The starting design is a nanobody that sits against a largely helical patch of its target, 6-carboxy-5,6,7,8-tetrahydropterin synthase from Lactobacillales.

Target sequence: MNNMRKNYKLKFYVNASHAIRWEKGEGKQHNHTWEIICEITTKNDHMIVFSDIEKAIELYFHKFLGVFLNEVYPFDELNPTLENFADFLFKEISKLVESFAAELIRIEVGETPVRFYCITKI

Starting nanobody: EVQLVESGGGLVQPGGSLTLSCAASGFTISGRPMAWYRQAPGKKRELVAGVLSTGFGLYMDSVKGRFTISRDNAKNSVYLQMNSLRAEDTAVYYCAALRPGSTKPGYWGQGTLVTVSS

The predicted pose of the binder on its target:
Amino acid sequence: MNNMRKNYKLKFYVNASHAIRWEKGEGKQHNHTWEIICEITTKNDHMIVFSDIEKAIELYFHKFLGVFLNEVYPFDELNPTLENFADFLFKEISKLVESFAAELIRIEVGETPVRFYCITKI
Amino acid sequence: EVQLVESGGGLVQPGGSLTLSCAASGFTISGRPMAWYRQAPGKKRELVAGVLSTGFGLYMDSVKGRFTISRDNAKNSVYLQMNSLRAEDTAVYYCAALRPGSTKPGYWGQGTLVTVSS
């Protein structure tokens, strides 16, 4: 019986701003250094080159570096809350790492050093 | 001397196609992520597509399905195939070589103008 789960943890930082939308309009634009922690495992026993996955995720985050999230897809329509940002990133990074025979099993997205939203695949 | 030289820009009608080329000299692109950026008048330069040393490509959402980035390490060149062009694709397109282990480009080309107009 193999009851151990083994995975890798990769951490990234993204500087981006957002403004929460509410019934009367947009709130104030706030800058954050978003902390994004990805837990990744292989789908099989194949070795993967972690520098490739790291570079791919880094390249993906170029979409958001230094931007006002409210102006870029999908947050030009979807409210750019911590929870919605984490949900979106989980979906996008899951698809990205599948190209490397890997699986994203957990994401943690930190809006501040003390506030994280976490998603774990069951 | 390190150079990235873009070519293939020009005037094209909406719905048309262009292929941009980027030739590198003074360094090898092997092992480096390469990218195309664009800058429309009055806008910030933005990432269009990137390609890892393995050939894995990433695209901004507005060009997915229309643009294809590729690389030929033997020719030290990067390409951007642009299909189904739209007026909003009008910009100066820049080739960039990303630094290993960095999110910041290390080298830029001078750019090639793409104009999509009737």
């Amino acid at each position: 019986m193999n009851n151990m789960r083994k995975n890798y943890k990769l951490k990234f930082y993204v500087n981006a701003s957002h403004a929460i939308r509410w019934e009367k309009g947009e709130g104030k634009q706030h800058n954050h250094t978003w902390e994004i922690i990805c837990e990744i495992t292989t789908k099989n026993d194949h070795m993967i080159v972690f520098s490739d996955i790291e570079k791919a995720i880094e390249l993906y985050f170029h979409k958001f570096l230094g931007v006002f999230l409210n102006e870029v897809y999908p947050f030009d329509e979807l409210n750019p809350t911590l929870e919605n940002f984490a949900d979106f990133l989980f979906k996008e990074i899951s698809k990205l790492v599948e190209s490397f025979a890997a699986e994203l099993i957990r994401i943690e997205v930190g809006e501040t050093p003390v506030r994280f939203y976490c998603i774990t695949k069951i | 001397e390190v150079q990235l030289v873009e070519s293939g820009g020009g005037l094209v009608q909406p719905g048309g196609s262009l292929t941009l080329s980027c030739a590198a000299s003074g360094f090898t692109i092997s092992g480096r992520p390469m990218a195309w950026y664009r800058q429309a008048p009055g806008k910030k330069r933005e990432l269009v597509a990137g390609v890892l040393s393995t050939g894995f490509g990433l695209y901004m959402d507005s060009v997915k399905g229309r643009f294809t980035i590729s690389r030929d390490n033997a020719k030290n060149s990067v390409y951007l195939q642009m299909n189904s062009l739209r007026a909003e694709d009008t910009a100066v397109y820049y080739c960039a070589a990303l630094r290993p282990g960095s999110t910041k480009p290390g080298y830029w080309g001078q750019g090639t103008l793409v104009t999509v107009s009737s």

Numbering runs sequentially along each chain, with no antibody scheme, and residues are the binder's unless marked as the target's. In CDR2, Leu52 rests on target Lys55 and Ala56, Phe56 on target Ala56, Ser99 and Phe100, and Leu58 on target Leu59, Tyr60 and Leu96. Tyr59 makes a backbone hydrogen bond to target Lys63. In CDR3, Thr103 lies against target Glu58 and His62, with a backbone hydrogen bond to the latter.

All structures and outcomes here come from computer prediction, and none from experiment. Each variant is made from the reference, the best design so far, and compared with it.

What happens with Leu52 to Glu, Thr54 to Arg and Phe56 to Ser?

Result: The variant is a far poorer predicted binder, with no reliable placement on the target. Leu52 and Phe56 both cover target Ala56 in the reference, so polar replacements probably strip away useful hydrophobic contact.

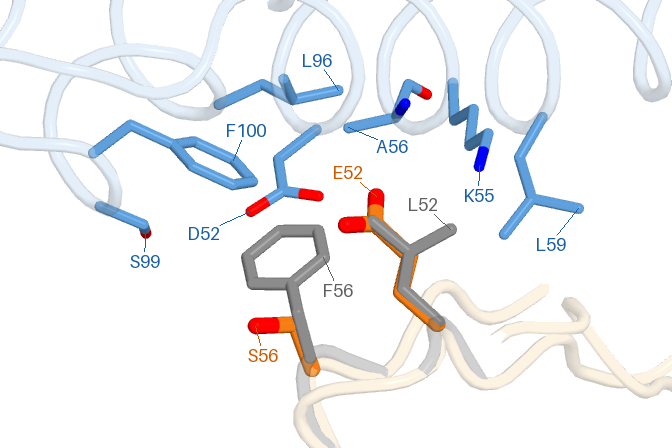
Leu52 to Glu and Phe56 to Ser, overlaid on the reference pose, with old side chains gray, new ones orange and target residues, including Lys55, Ala56 and Phe100, blue. Throughout, dashed lines are the polar contacts of just the one model drawn; the discussion ignores those that don't recur across predictions.

How do Pro33 to Glu, Leu58 to Ile and Tyr59 to Ile fare?

Result: They are expected to hurt, and the pose becomes uncertain. Isoleucine branches closer to the backbone than leucine and may fit less well against target Leu59, Tyr60 and Leu96, though no edit is tested alone.

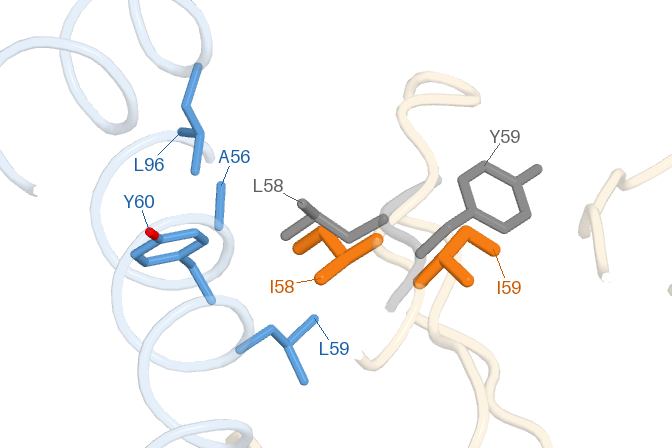
Leu58 to Ile and Tyr59 to Ile, with target Leu59, Tyr60 and Leu96.

What about Gly31 to Leu, Pro33 to Ser and Thr54 to Ser?

Result: This is a poorer predicted binder, lacking a dependable pose. The original residues only graze target Lys55 or Asp52, so their contacts do not explain the decline.

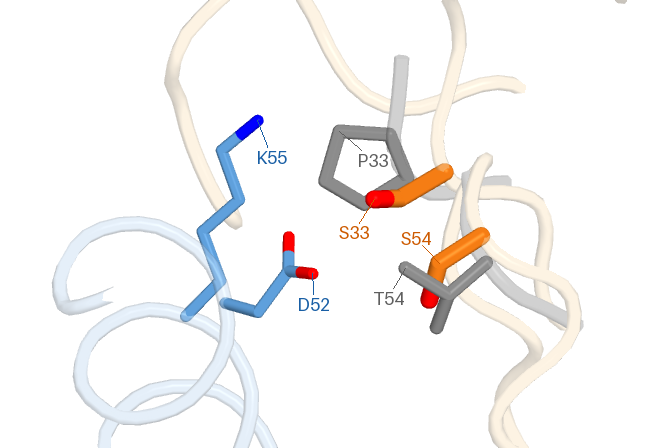
Thr54 to Ser and Pro33 to Ser, with target Asp52 and Lys55.

What follows from Leu52 to Trp, Leu58 to Tyr and Thr103 to His?

Result: The edits are expected to hurt badly, and no clear pose emerges. Both leucines already lie against the target helix, where bulky rings may not fit.

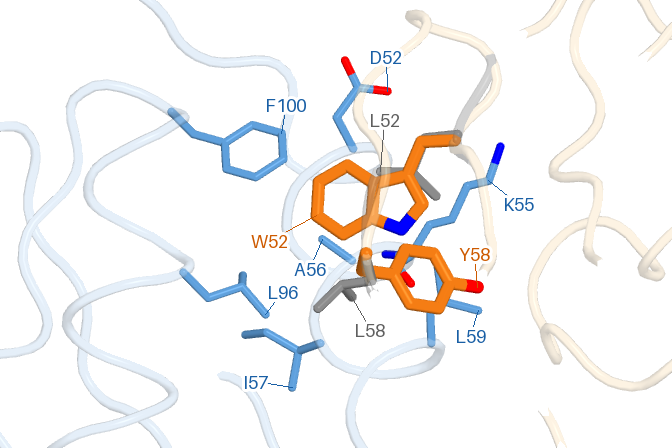
Leu52 to Trp and Leu58 to Tyr, overlaid on the reference pose by target Lys55, Ala56 and Leu59.

How does a variant with Gly101 to Lys, Ser102 to Gly and Lys104 to Gly compare?

Result: It is a better predicted binder and becomes the reference. The new residues only brush the target, but Leu47 gains contact with target Lys63, and Leu52 with target Leu59. Thr103 loses its hold on target His62, as does Phe56 on target Ser99. Moving the flexible glycines may let the binder settle differently.

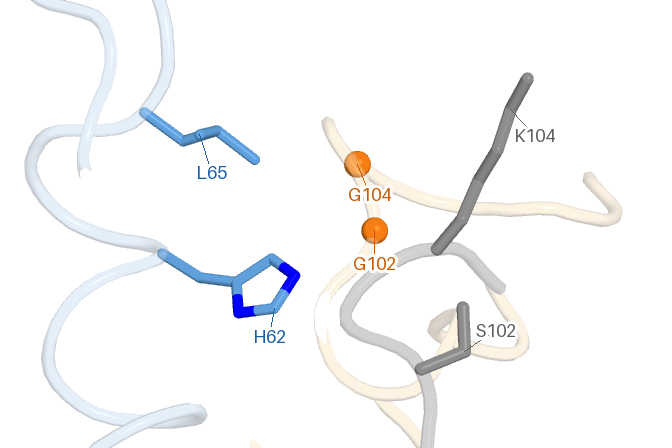
Lys104 to Gly and Ser102 to Gly, with target His62 and Leu65.

What do Leu52 to Val, Ser53 to Pro and Pro100 to Arg do?

Result: They give a much poorer predicted binder. The shorter Val52 meets target Asp52 and Ala56 but gives up target Lys55 and Leu59. Leu47 and Tyr59 both lose target Lys63. New hydrogen bonds, including a backbone bond from Arg100 to target Lys55, apparently do not compensate.

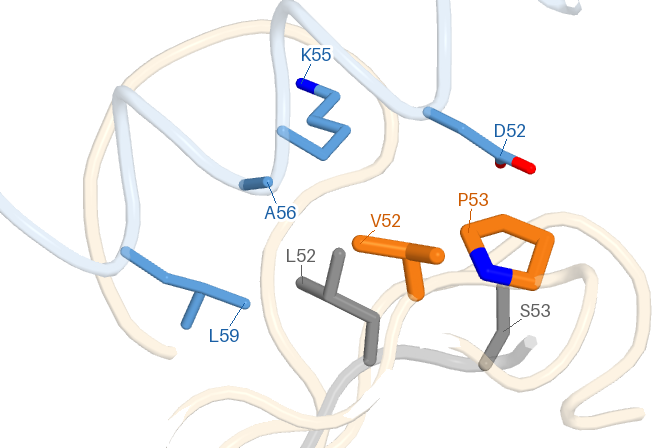
Leu52 to Val and Ser53 to Pro, with target Asp52, Lys55, Ala56 and Leu59.

What comes of Thr54 to Ser, Pro100 to Leu and Thr103 to Glu?

Result: The set is expected to help and is carried forward. Where proline only skims target Glu58, Leu100 lies against target Lys55 and Glu58, whose carbon stems can suit a nonpolar neighbor. Backbone hydrogen bonds now join Arg99 and Glu103 to target His62, and Lys101 to target Glu58, suggesting a better seated CDR3.

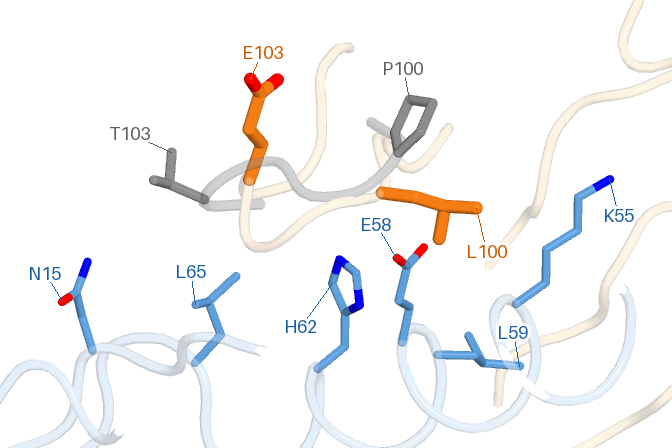
Pro100 to Leu and Thr103 to Glu, with target Lys55, Glu58 and His62.

How about Val51 to Leu, Phe56 to Tyr and Leu58 to Arg?

Result: A far poorer predicted binder emerges, with no trustworthy pose. In the reference, Phe56 touches target Ala56, Leu96 and Phe100, while Leu58 touches target Leu59, Tyr60 and Lys63. A hydroxyl and a positive charge probably suit this mostly nonpolar surface badly.

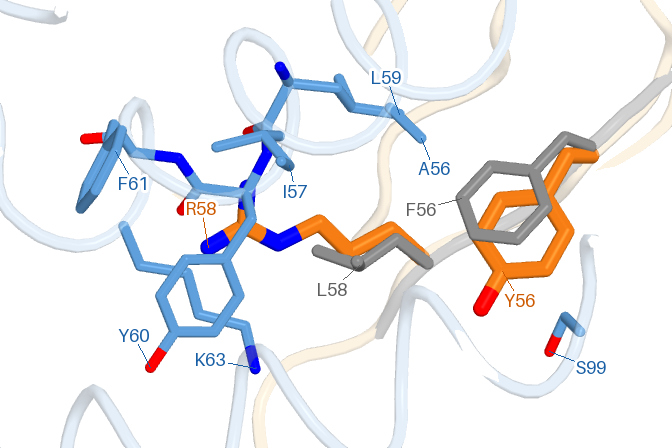
Phe56 to Tyr and Leu58 to Arg, overlaid on the reference pose by target Ala56, Leu59, Tyr60 and Lys63.

What is the effect of Leu52 to Ile, Leu58 to Phe and Gly104 to Glu?

Result: These edits are expected to hurt greatly, leaving the placement unresolved. Positions 52 and 58 stay hydrophobic, which suggests that shape also matters around target Leu59.

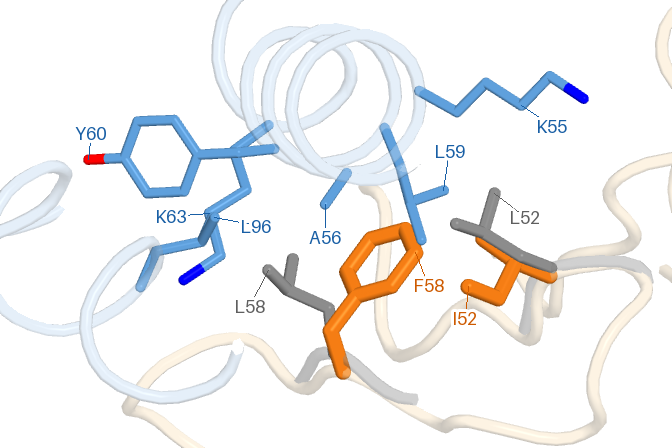
Leu58 to Phe and Leu52 to Ile, overlaid on the reference pose by target Lys55, Leu59 and Tyr60.

Where do Gly50 to Leu, Leu58 to Tyr and Gly104 to Val lead?

Result: The variant is a much poorer predicted binder and finds no convincing pose. Gly50 and Leu58 both lie near target Leu59, so enlarging them may crowd it.

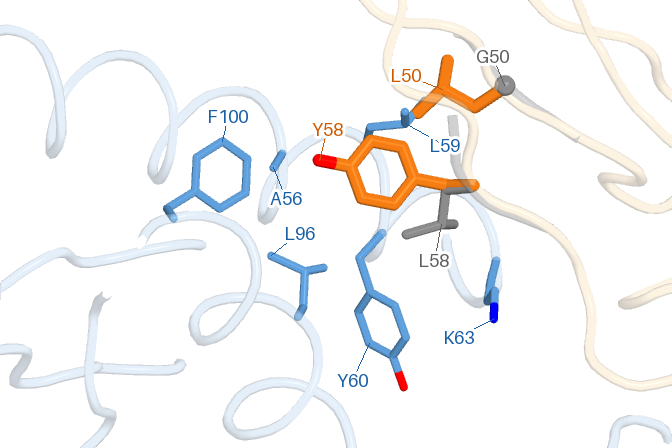
Leu58 to Tyr and Gly50 to Leu, overlaid on the reference pose by target Leu59, Tyr60 and Lys63.

What happens with Leu58 to Asp, Leu98 to Gln and Arg99 to Tyr?

Result: The combination is expected to hurt severely, and the binder cannot be placed reliably. Burying aspartate against target Leu59 and Tyr60 would probably be costly, and the contact of Leu98 with target His62 may also suffer.

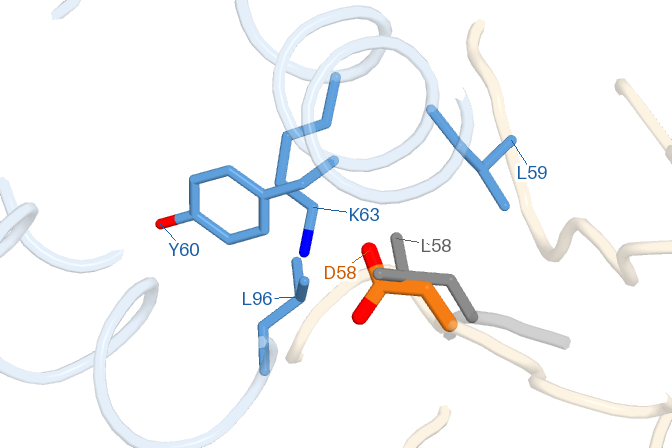
Leu58 to Asp, with target Leu59, Tyr60, Lys63 and Leu96.

How do Leu52 to Ile, Leu98 to Gln and Leu100 to Phe compare?

Result: They make a poorer predicted binder. Ile52 trades target Leu59 for target Asp52, Gln98 keeps only a light touch on target His62, and the binder's Phe100 finds no lasting partner. Arg99 and Lys101 lose their backbone hydrogen bonds, although Gly102 gains one to target Glu58.

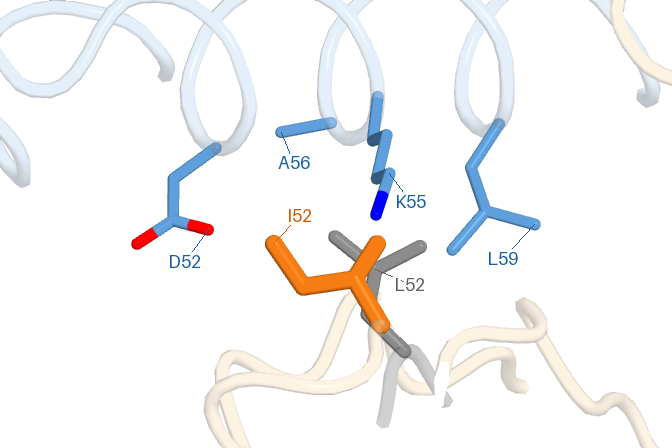
Leu52 to Ile, with target Asp52, Lys55, Ala56 and Leu59.

What do Phe56 to Tyr, Leu98 to Ile and Gly102 to Pro bring?

Result: Together they are expected to hurt. Tyr56 loses target Leu96, and Ile98 sits only loosely by target His62. Lys101 gains a salt bridge to target Glu58, but backbone hydrogen bonds from positions 99, 101 and 103 disappear, perhaps because proline restricts the loop.

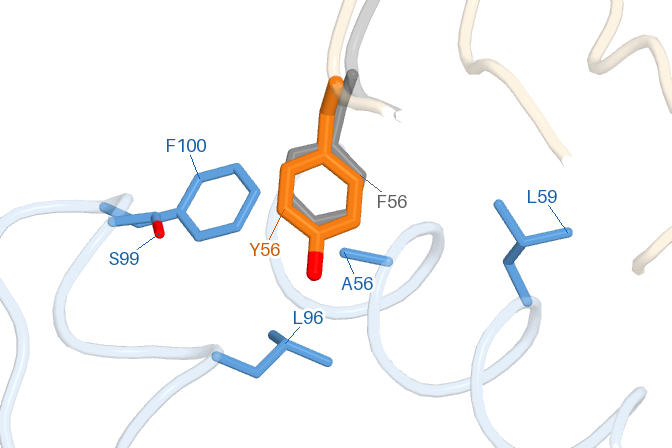
Phe56 to Tyr, with target Ala56, Leu96 and Phe100.

What about Gly31 to Ser, Arg99 to Glu and Gly106 to Ala?

Result: This variant is a better predicted binder and takes over as the reference. Glu99 keeps the backbone hydrogen bond to target His62, and the other positions make no steady contact before or after. The contacts leave the gain unexplained.

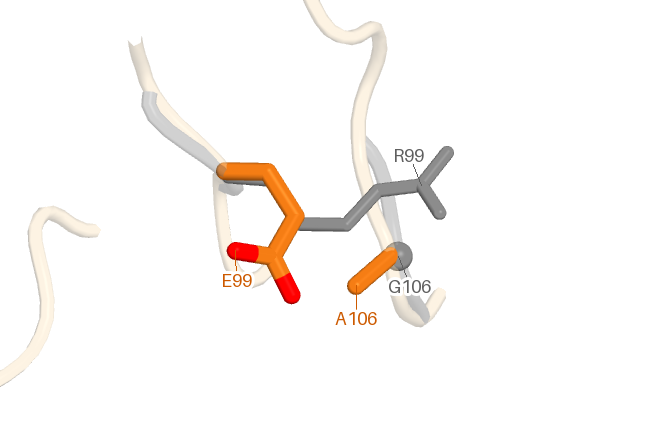
Arg99 to Glu and Gly106 to Ala, with no target residue near enough to draw.

What follows from Glu99 to His, Leu100 to Ile and Glu103 to Ser?

Result: The edits are expected to hurt. Positions 99 and 103 lose their backbone hydrogen bonds to target His62, and Ile100 comes away from target Lys55 and Glu58. Side chains seem to influence even backbone bonds, presumably by shaping the loop.

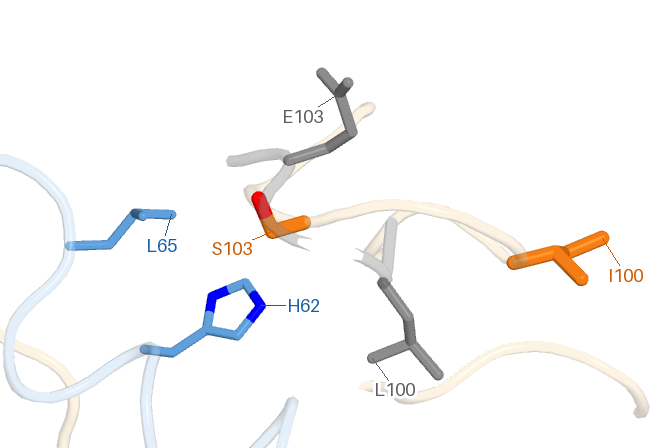
Leu100 to Ile and Glu103 to Ser by target His62 and Leu65, with the reference overlaid on the variant's pose.

How do Ser53 to Asn, Gly104 to Glu and Pro105 to Val fare?

Result: They are expected to help, and all are kept. Glu104 adds a backbone hydrogen bond to target His62, Val105 brushes target Leu65, and Asn53 has no steady partner. Framework Tyr37 now bonds to the backbone of target His62 and leans on target Leu65, while Lys101 settles against target Glu58. Tyr59 loses its bond to target Lys63. Asp61 leaves target Tyr73 and Glu92, possibly easing repulsion from the latter.

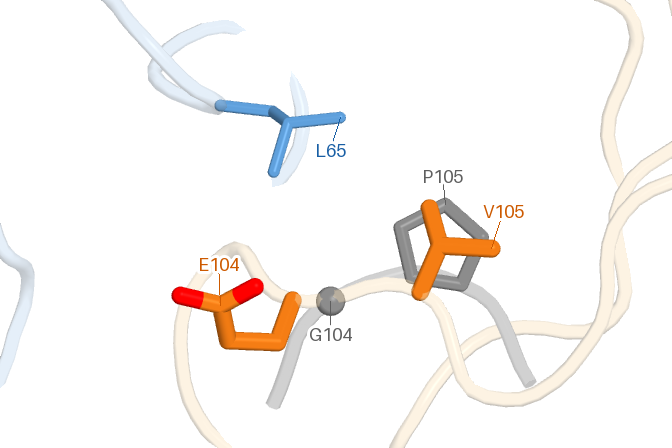
Gly104 to Glu and Pro105 to Val, with target Leu65.

What comes of Leu100 to Asp, Gly102 to Thr and Glu104 to Gly?

Result: The outcome is a poorer predicted binder. Thr102 bonds to the backbone of target Tyr13 and contacts target Glu58, Phe61 and Leu65, but lacks the backbone bonds of Gly102 to target Glu58 and His62. Gly104 keeps its bond to target His62, whereas Tyr37 and Glu99 lose theirs, which may outweigh the gains.

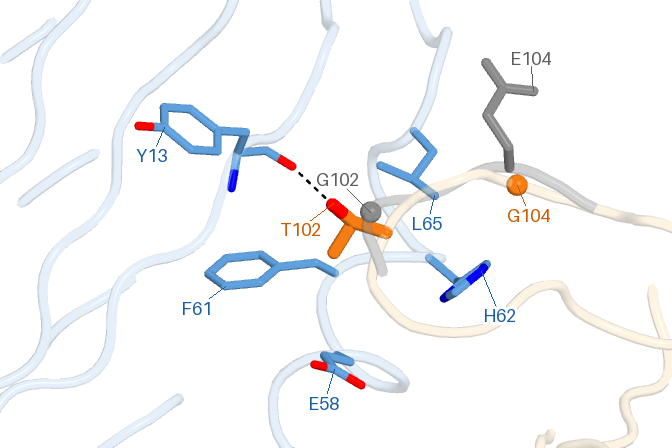
Gly102 to Thr and Glu104 to Gly, with target Tyr13, Glu58, His62 and Leu65.

What is the effect of Leu52 to Tyr, Glu99 to Ser and Glu103 to His?

Result: This is a far poorer predicted binder, without a settled pose. In the reference, Glu103 nestles among target Val14, Asn15, Phe64 and Leu65 and hydrogen bonds to that asparagine. Histidine may not reproduce this fit, and tyrosine may be too large at position 52.

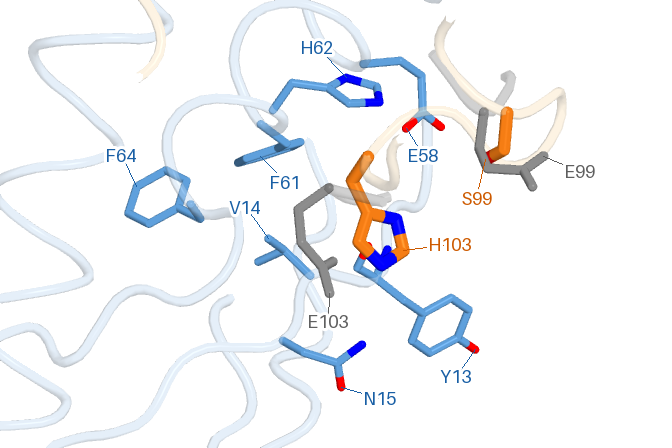
Glu103 to His and Glu99 to Ser, overlaid on the reference pose by target Val14, Asn15, His62 and Phe64.

The best design overall is the variant that adds Asn53, Glu104 and Val105, and it is a far better predicted binder than the start. It also carries Ser31, Ser54, Glu99, Leu100, Lys101, Gly102, Glu103 and Ala106 from earlier references.

Final nanobody: EVQLVESGGGLVQPGGSLTLSCAASGFTISSRPMAWYRQAPGKKRELVAGVLNSGFGLYMDSVKGRFTISRDNAKNSVYLQMNSLRAEDTAVYYCAALELKGEEVAYWGQGTLVTVSS

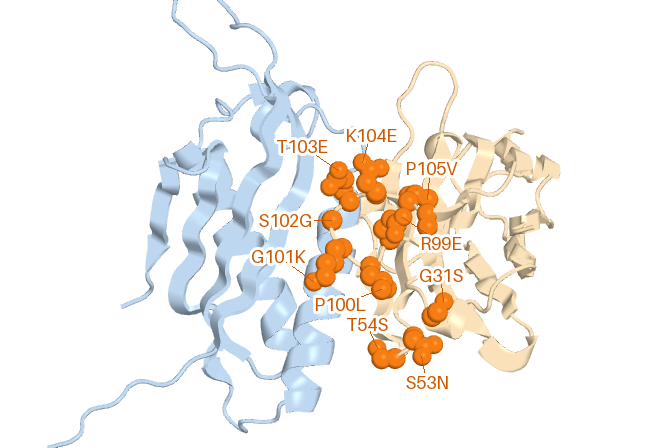
The whole final complex, with the target pale blue, the binder pale orange and side chains that differ from the start as orange spheres.

For this target, the predictions favor a closely fitted hydrophobic CDR2: Leu52 on target Lys55, Ala56 and Leu59, Phe56 on target Ala56, Leu59, Leu96 and Phe100, and Leu58 on target Leu59, Tyr60 and Lys63. Every variant that replaces one of these is a poorer predicted binder, even when the swap is conservative, though other edits always come along.

They also favor a CDR3 that makes backbone hydrogen bonds to target His62 through positions 99, 102 and 104. The preferred loop has leucine at 98 against target His62, lysine at 101 against target Glu58, glycine at 102, and glutamate at 103 bonding to target Asn15. The framework completes the site, with Tyr37 and Trp108 on target Leu65, Leu47 on target His62 and Lys63, and Lys44 in a salt bridge with target Glu71.

The predictions argue against charged, polar, bulkier or differently branched side chains at 52, 56 and 58, and against CDR3 edits that gain side-chain contacts at the cost of the loop's network of backbone hydrogen bonds.